Shaping a minibinder for a Glomeraceae PPPDE protein

The target was a PPPDE putative peptidase domain-containing protein from the fungal family Glomeraceae, possibly a single domain of the full protein.

Target sequence: MSSQITNSSTVDPSEIPLCKEQYITVYLNVYDMLPRGRITDICYRLGVGIFHSSVEILGREYNFGGHDSDYTGVFVTRPKQGPPNVTFKESITMGYTTMDKEEIKNVIDELSRAWRGNSYNLLTRNCNHFSSELCEQLVGKPAPSWINRAAKLGTFFPCVVPNGPGLDNGKK

Its site was a largely hydrophobic surface assembled from helices, strands and loops. The binder, a minibinder of 66 residues, had three helices and laid the third along that surface.

Starting binder: NKDLEMVKELLKRLEEKGYEDEEVIEVIKEMIKEVEESEPSSPWERVYKAQIILALIIVLEILLNQ

Computed backbone of the complex, before any changes:
């Protein structure tokens, strides 16, 4: 493909550096939410941990949490801090996007409208499903499967506590 | 953070006492009820509540289906 360049300056073309794509790094920040002990070690017998993950881009960390209202469950936090007494486990470099800041904002705004707080489901639409979807839209790769393995295992068990909140009573 | 402290203390006591499986099942059911009744006041607390419940459900399902 040939390109047409209209010069509006006096700069020597041989001195113009090659145009480089601007790219923005996407991180997936993973938190251990619960202290280690005998109970949580049972989860780890199956190769599962109980994790929260967030997407960091442009110095902000995007999270999804449930609530009872029909507005977004997406919320923003400072990267790699987490709440007190929660362990930051690791940050995974998911890749790079060539989207500019406006395009990134539009992706996040669209997901925020779709990921309503009252759409939260512990097993099928949780914080890690959101972060995986956002990673996929930004860099074309979902989150590593080990992050949400506990929720996947939960879908294979036919019996759950009947009246637990965040559980779909009577239907799995 | 009350829910976190409660979980830490209960896990520590279970480890120290060497509870039998049936006792662990009943403790886990109680913990689920207590966490269910908590009232989170921030988005982080809502995430934390959900993750505690998920952990307890996974442990409960493993014990009930062994």
């Amino acid at each position: 493909m040939s390109s047409q360049i209209t010069n509006s300056s006096t700069v020597d073309p041989s001195e113009i550096p090659l145009c480089k794509e601007q790219y923005i790094t996407v991180y997936l920040n993973v938190y251990d939410m619960l202290p280690r002990g005998r109970i949580t070690d049972i989860c780890y017998r199956l190769g599962v941990g109980i994790f929260h993950s967030s997407v960091e881009i442009l110095g902000r960390e995007y999270n999804f949490g449930g609530h009872d209202s029909d507005y977004t469950g997406v919320f923003v936090t400072r990267p790699k801090q987490g709440p007190p007494n929660v362990t930051f486990k690791e940050s995974i470099t998911m890749g790079y996007t060539t989207m500019d800041k406006e395009e990134i904002k539009n992706v996040i705004d669209e997901l925020s409208r779709a990921w309503r707080g009252n759409s939260y489901n512990l097993l099928t639409r949780n914080c890690n499903h959101f972060s995986s979807e956002l990673c996929e839209q930004l860099v074309g790769k979902p989150a590593p499967s080990w992050i949400n393995r506990a929720a996947k295992l939960g879908t294979f068990f036919p019996c759950v506590v009947p009246n637990g909140p965040g559980l779909d009573n009577g239907k799995k | 953070n009350k829910d976190l402290e409660m979980v830490k203390e209960l896990l520590k006591r279970l480890e120290e006492k060497g509870y039998e499986d049936e006792e662990v099942i009943e403790v886990i059911k109680e913990m689920i009820k207590e966490v269910e009744e908590s009232e989170p006041s921030s988005p982080w607390e809502r995430v934390y509540k959900a993750q505690i419940i998920l952990a307890l459900i996974i442990v409960l399902e493993i014990l009930l289906n062994q």

All structures and binding effects here came from computation, not measurement. Each candidate was made by editing the running best and was then compared with it.

1. The first candidate changed E to A at position 5, in helix 1, and V to A at position 27, in helix 2. E5 had only grazed target N85, and V27 had no lasting contact. With both edits, the complex was predicted to be more stable. Neither alanine held a target contact, although binder N65 gained one with target F157 and binder E15 lost target G37. These small changes did not explain the gain. Both edits were carried into the new running best.

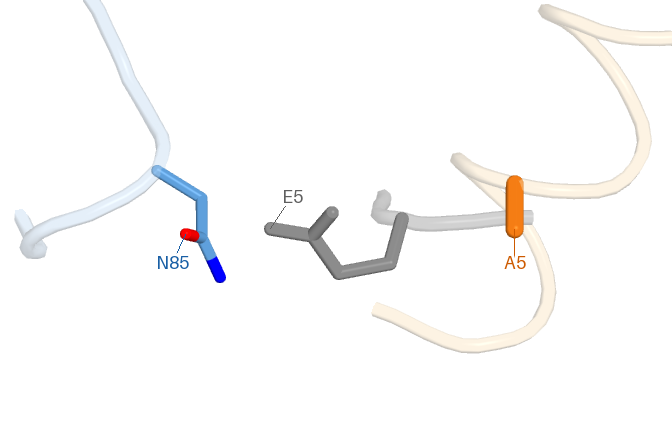
E to A at position 5 near target N85, with the old side chain in gray, the new one in orange and target residues in blue. Only one of the repeated predictions is pictured each time, with dashes for its possible hydrogen bonds; a bond that most other predictions lack is treated as absent in the text.

2. Next came E to Q at position 15, in helix 1, and L to Q at position 64, in helix 3. E15 had rested against target R38, while L64 had no regular partner. Where these edits were made, predicted affinity fell, and the candidate could not be placed reliably on the target. Removing a negative charge beside an arginine may have cost some attraction, but the edit at 64 could also have contributed. Neither was kept.

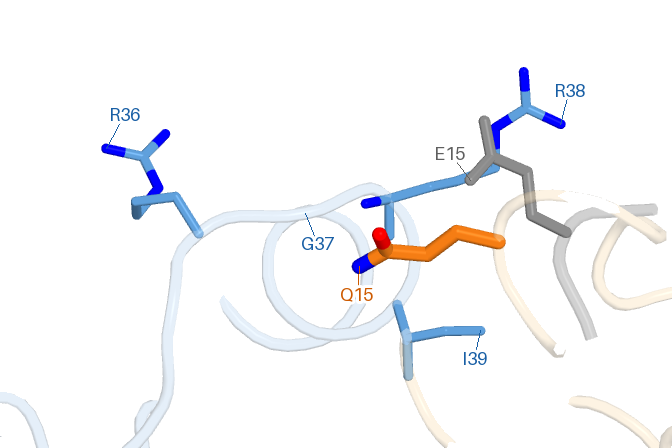
E to Q at position 15, beside target R36, G37, R38 and I39.

3. This candidate took L to T at position 54 and A to L at position 55, midway along helix 3. L54 had nestled among target I50, L122, A150 and A151, and A55 against target L34 and I50. The variant was predicted to be strongly affinity-lowering, and its binding position was uncertain. Threonine offers less hydrophobic surface than leucine, while leucine needs more room than alanine, so the pair may have left a gap beside a crowded spot. Both were dropped.

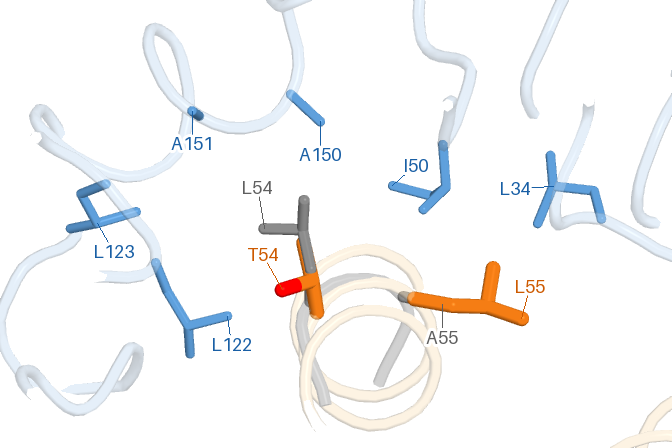
L to T at position 54 and A to L at position 55, among target L34, I50, L122, A150 and A151.

4. The edits were L to K at position 11, in helix 1, and A to P at position 55. L11 had touched target I39, and A55 target L34 and I50. Assuming the binder acquired both, the complex was expected to be much less stable. No dependable pose emerged. Lysine brought charge to a hydrophobic contact, and proline tends to break a helix, so either could have been responsible. The running best stood.

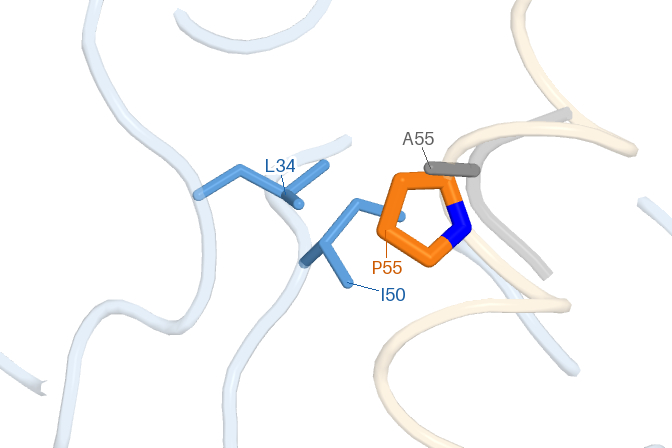
A to P at position 55 near target L34 and I50, with the variant laid onto the earlier design's pose.

5. Helix 3 received W to Q at position 44 and A to L at position 50. W44 had lain against target H52, F75, T77, G82 and P83, and A50 against target Y120. With these edits, modelled affinity dropped steeply, and the binder found no convincing placement. Glutamine probably could not replace the broad ring of tryptophan, though the leucine's share of the loss was unknown. Neither edit went forward.

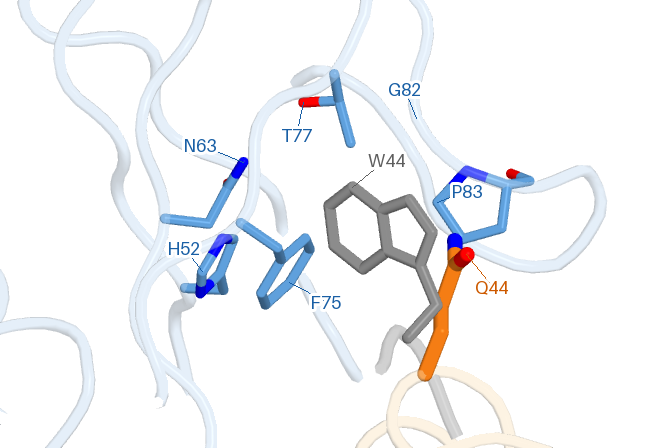
W to Q at position 44 among target H52, F75, T77, G82 and P83, with the variant overlaid on the earlier design's pose.

6. A lone edit changed A to E at position 50, where alanine had touched target Y120. This variant was predicted to be strongly affinity-enhancing. E50 still met Y120, but the binder shifted. Its helix 2 now engaged target R38, with E23 forming a salt bridge and V24 and A27 packing alongside. Binder Y48 lost target M33, and binder L54 lost target A151. Glutamate's length and polar tip may have suited the tyrosine, and the benefit may have come partly through the new pose. This became the running best.

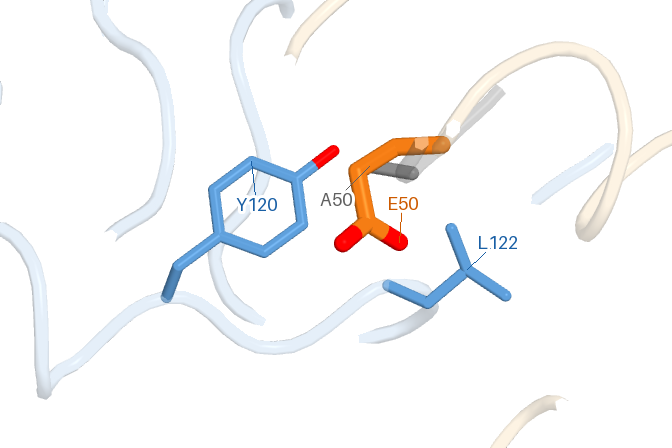
A to E at position 50, beside target Y120 and L122.

7. The next pair was M to Y at position 6, in helix 1, and V to L at position 47, in helix 3. M6 had touched target V161, and V47 had sat among target M33, H52 and F75. Given both edits, the computed complex was far less stable and had no well-defined arrangement. Each side chain grew, and leucine may have overfilled a space suited to valine, but the tyrosine could not be ruled out. Both were discarded.

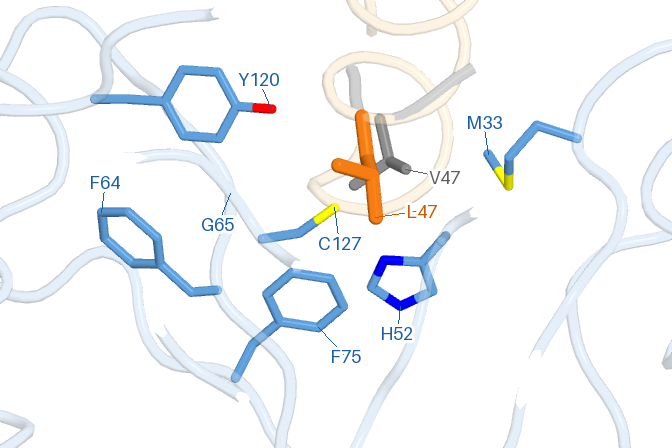
V to L at position 47, with target M33, H52, F75 and Y120 among its surroundings.

8. This candidate combined R to F at position 46 with I to A at position 58, both in helix 3. R46 had leaned on target H67, and I58 on target A150 and L153. Where both were made, predicted affinity declined. F46 now met target G65, G66 and Y120, and A58 met target V48. The binder moved, and its V24, I28 and W44 lost target R38, I39 and M33, respectively. The new contacts apparently did not compensate, although this candidate alone could not separate the edits. The running best was unchanged.

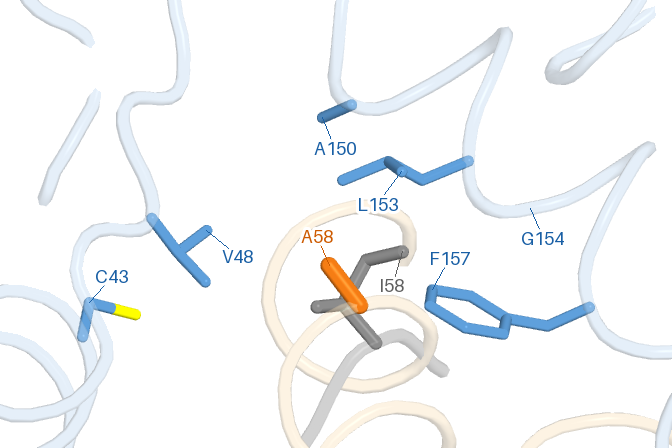
I to A at position 58, near target V48, A150, L153 and F157.

9. A single edit put Q to H at position 51, in helix 3. Q51 had packed against target M33, L34 and I50 and hydrogen-bonded to the backbone of target F51. The variant was computed to be strongly affinity-lowering. Histidine kept the hydrogen bond and reached target H52, but gave up L34. The pose shifted, and binder E23, V24 and A27 all left target R38. A rigid ring probably could not make that bond from the same position as flexible glutamine. The edit was not kept.

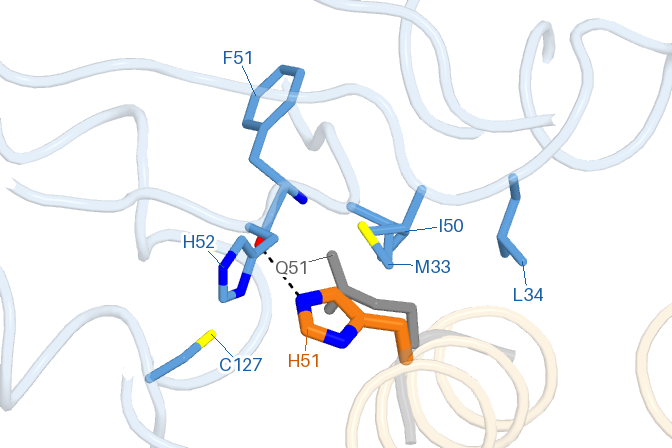
Q to H at position 51, surrounded by target M33, L34, I50, F51 and H52.

10. Here the edits were E to H at position 9, in helix 1, and I to V at position 57, in helix 3. E9 had no persistent target contact, and I57 only brushed target L122. Assuming the binder took on both, the complex was predicted to be much less stable. H9 stayed free of the target, and V57 touched target V160. Binder V24 lost target R38, while binder A27 and I28 lost target I39. A looser helix 2 may have mattered, but the contacts did not show which edit loosened it. Both were set aside.

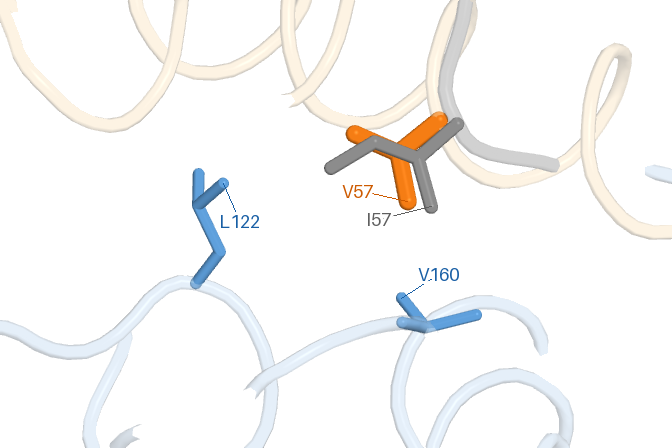
I to V at position 57, near target L122 and V160.

11. Q to H at position 51 returned, joined by V to I at position 59 in helix 3. Q51 had bonded to the backbone of target F51, and V59 had touched target I39 and I42. With this pair, expected affinity fell sharply. H51 retained the bond, I59 kept only I39, and the shifted binder again lost its salt bridge to target R38. Since histidine alone had caused a large predicted loss, isoleucine evidently failed to rescue it. Neither edit was retained.

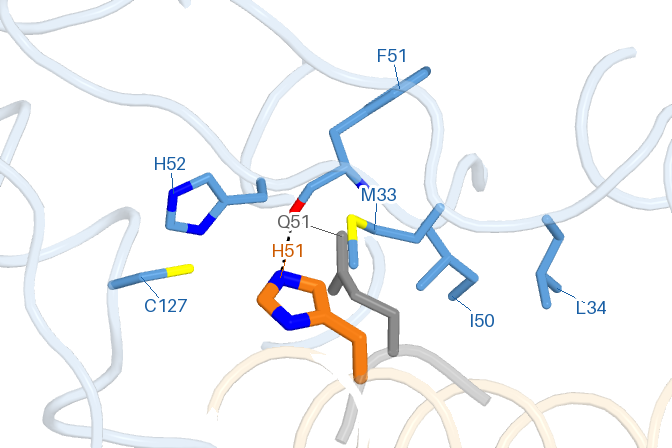
Q to H at position 51, with target M33, I50, F51, H52 and C127 nearby.

12. Helix 3 took P to F at position 43 and I to V at position 52. P43 had rested on target F75, and I52 had skimmed target L34. The variant was predicted to be markedly affinity-lowering. Both new residues kept those partners, yet the pose moved and binder V24 and A27 lost target R38. Proline suits the start of a helix, and a bulky replacement may have displaced the binder, though the valine was not tested alone. The running best remained.

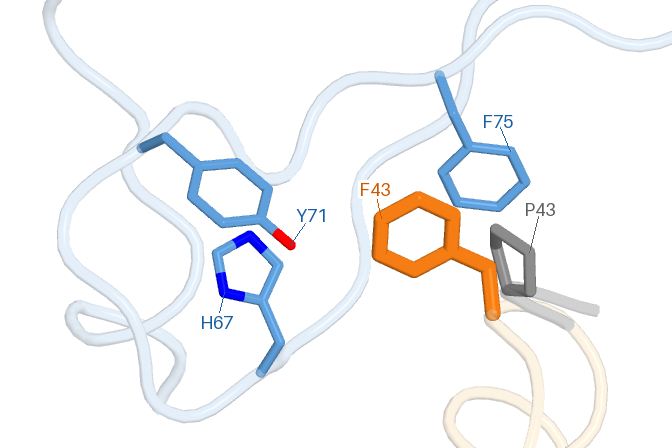
P to F at position 43, beside target H67, Y71 and F75.

13. The next candidate changed I to K at position 52, which had only light contact with target L34. With lysine there, the complex was expected to be about as stable as before. K52 likewise just grazed L34, while binder Y48 gained target M33 and binder V24 lost target R38. The position probably lay at the edge of the interface, where a charged tip could reach water. With no clear gain, the edit was not adopted.

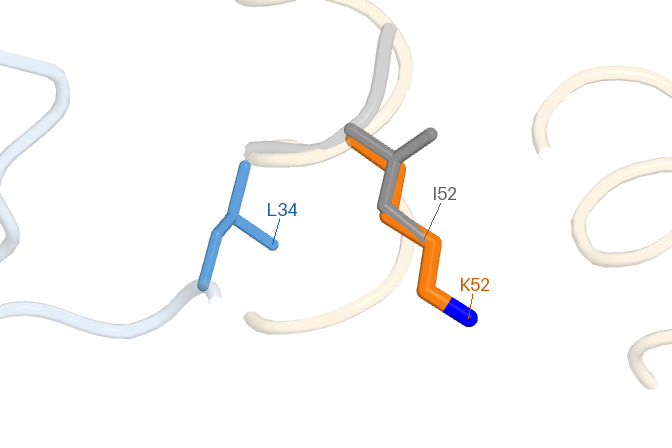
I to K at position 52, next to target L34.

14. In helix 1, the edit was R to M at position 13. R13 had made only glancing contact with target P162. Where this edit was made, predicted affinity plunged, and no trustworthy pose was found. So faint a contact did not explain the result. Arginine may have supported the binder's own fold or charge balance, and it stayed in the running best.

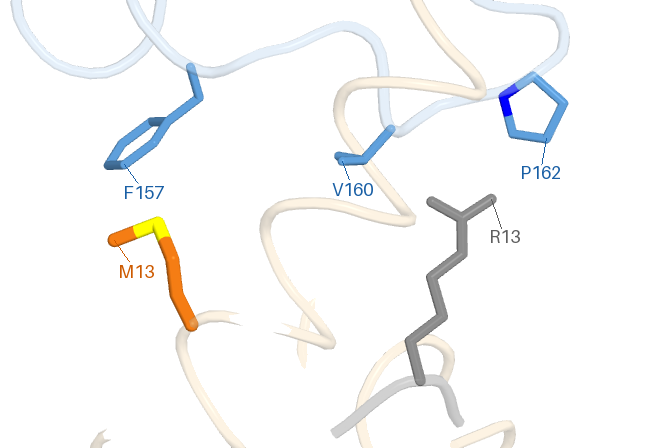
R to M at position 13 near target F157, V160 and P162, with the variant placed on the earlier design's pose.

15. R to F at position 46 was then tried alone, replacing the arginine that lay against target H67. The variant was modelled as strongly affinity-lowering. F46 again met target G65, G66 and Y120, the pose shifted, and binder E23, V24 and A27 lost target R38. The ring seemed to favor a placement that cost helix 2 its hold. This edit could thus account for the loss in candidate 8 without any harm from alanine at 58. It was not carried forward.

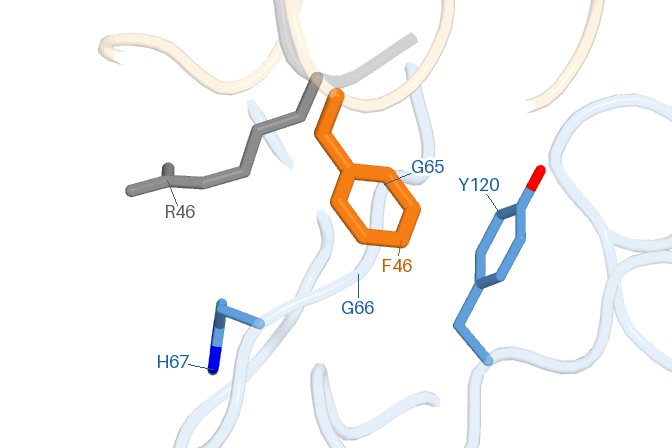
R to F at position 46, alongside target G65, G66, H67 and Y120.

16. This candidate changed A to I at position 55, where alanine sat against target I50. Assuming the binder acquired it, the complex was predicted to be far less stable, and its pose was left uncertain. Branched isoleucine probably did not fit where helix 3 ran close to the target. That reading also suited the earlier leucine and proline candidates, though each had carried a second edit. Alanine stayed.

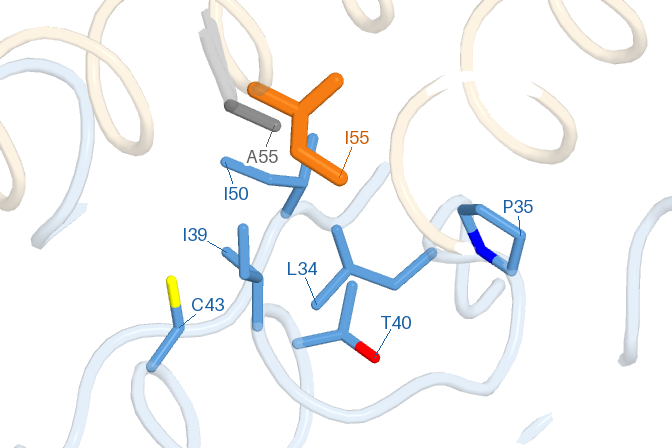
A to I at position 55, near target L34, P35, I39, C43 and I50.

The overall best was candidate 6, carrying E to A at position 5, V to A at position 27 and A to E at position 50. It was predicted to bind far better than the starting design, with a confidently modelled interface.

Final binder: NKDLAMVKELLKRLEEKGYEDEEVIEAIKEMIKEVEESEPSSPWERVYKEQIILALIIVLEILLNQ

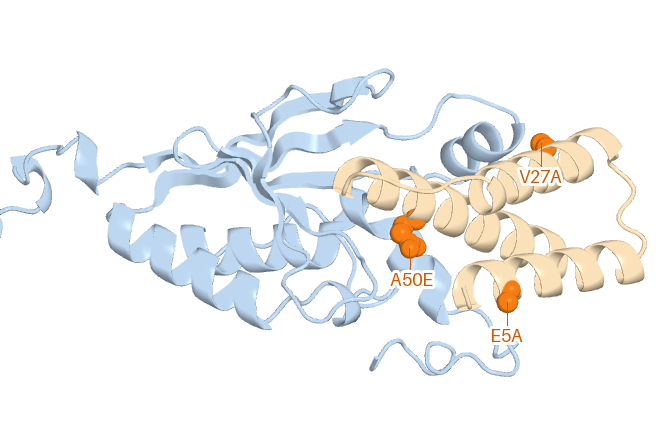
The whole final complex, with the target in pale blue, the binder in pale orange and side chains that differ from the start as orange spheres.

For this target, the predictions favored a closely fitted helix 3. On the binder, single edits supported glutamate at 50 against target Y120, arginine at 46 beside target H67, flexible glutamine at 51 bonding to the backbone of target F51, and small alanine at 55 against target I50. Contacts and paired edits suggested, less firmly, keeping binder P43, W44 and V47 around target F75 and binder L54 on target I50 and L122. Binder V59 and I62 extended the hydrophobic face to target I39, I42 and L46.

The predictions also favored helix 2 lying against target R38 and I39, with the acidic binder E23 making a salt bridge to R38. They argued against phenylalanine at binder position 46, histidine at 51, bulk at 55 and methionine in place of binder R13, whereas position 52 tolerated lysine. New local contacts counted for little when the rest of the binder slid out of place.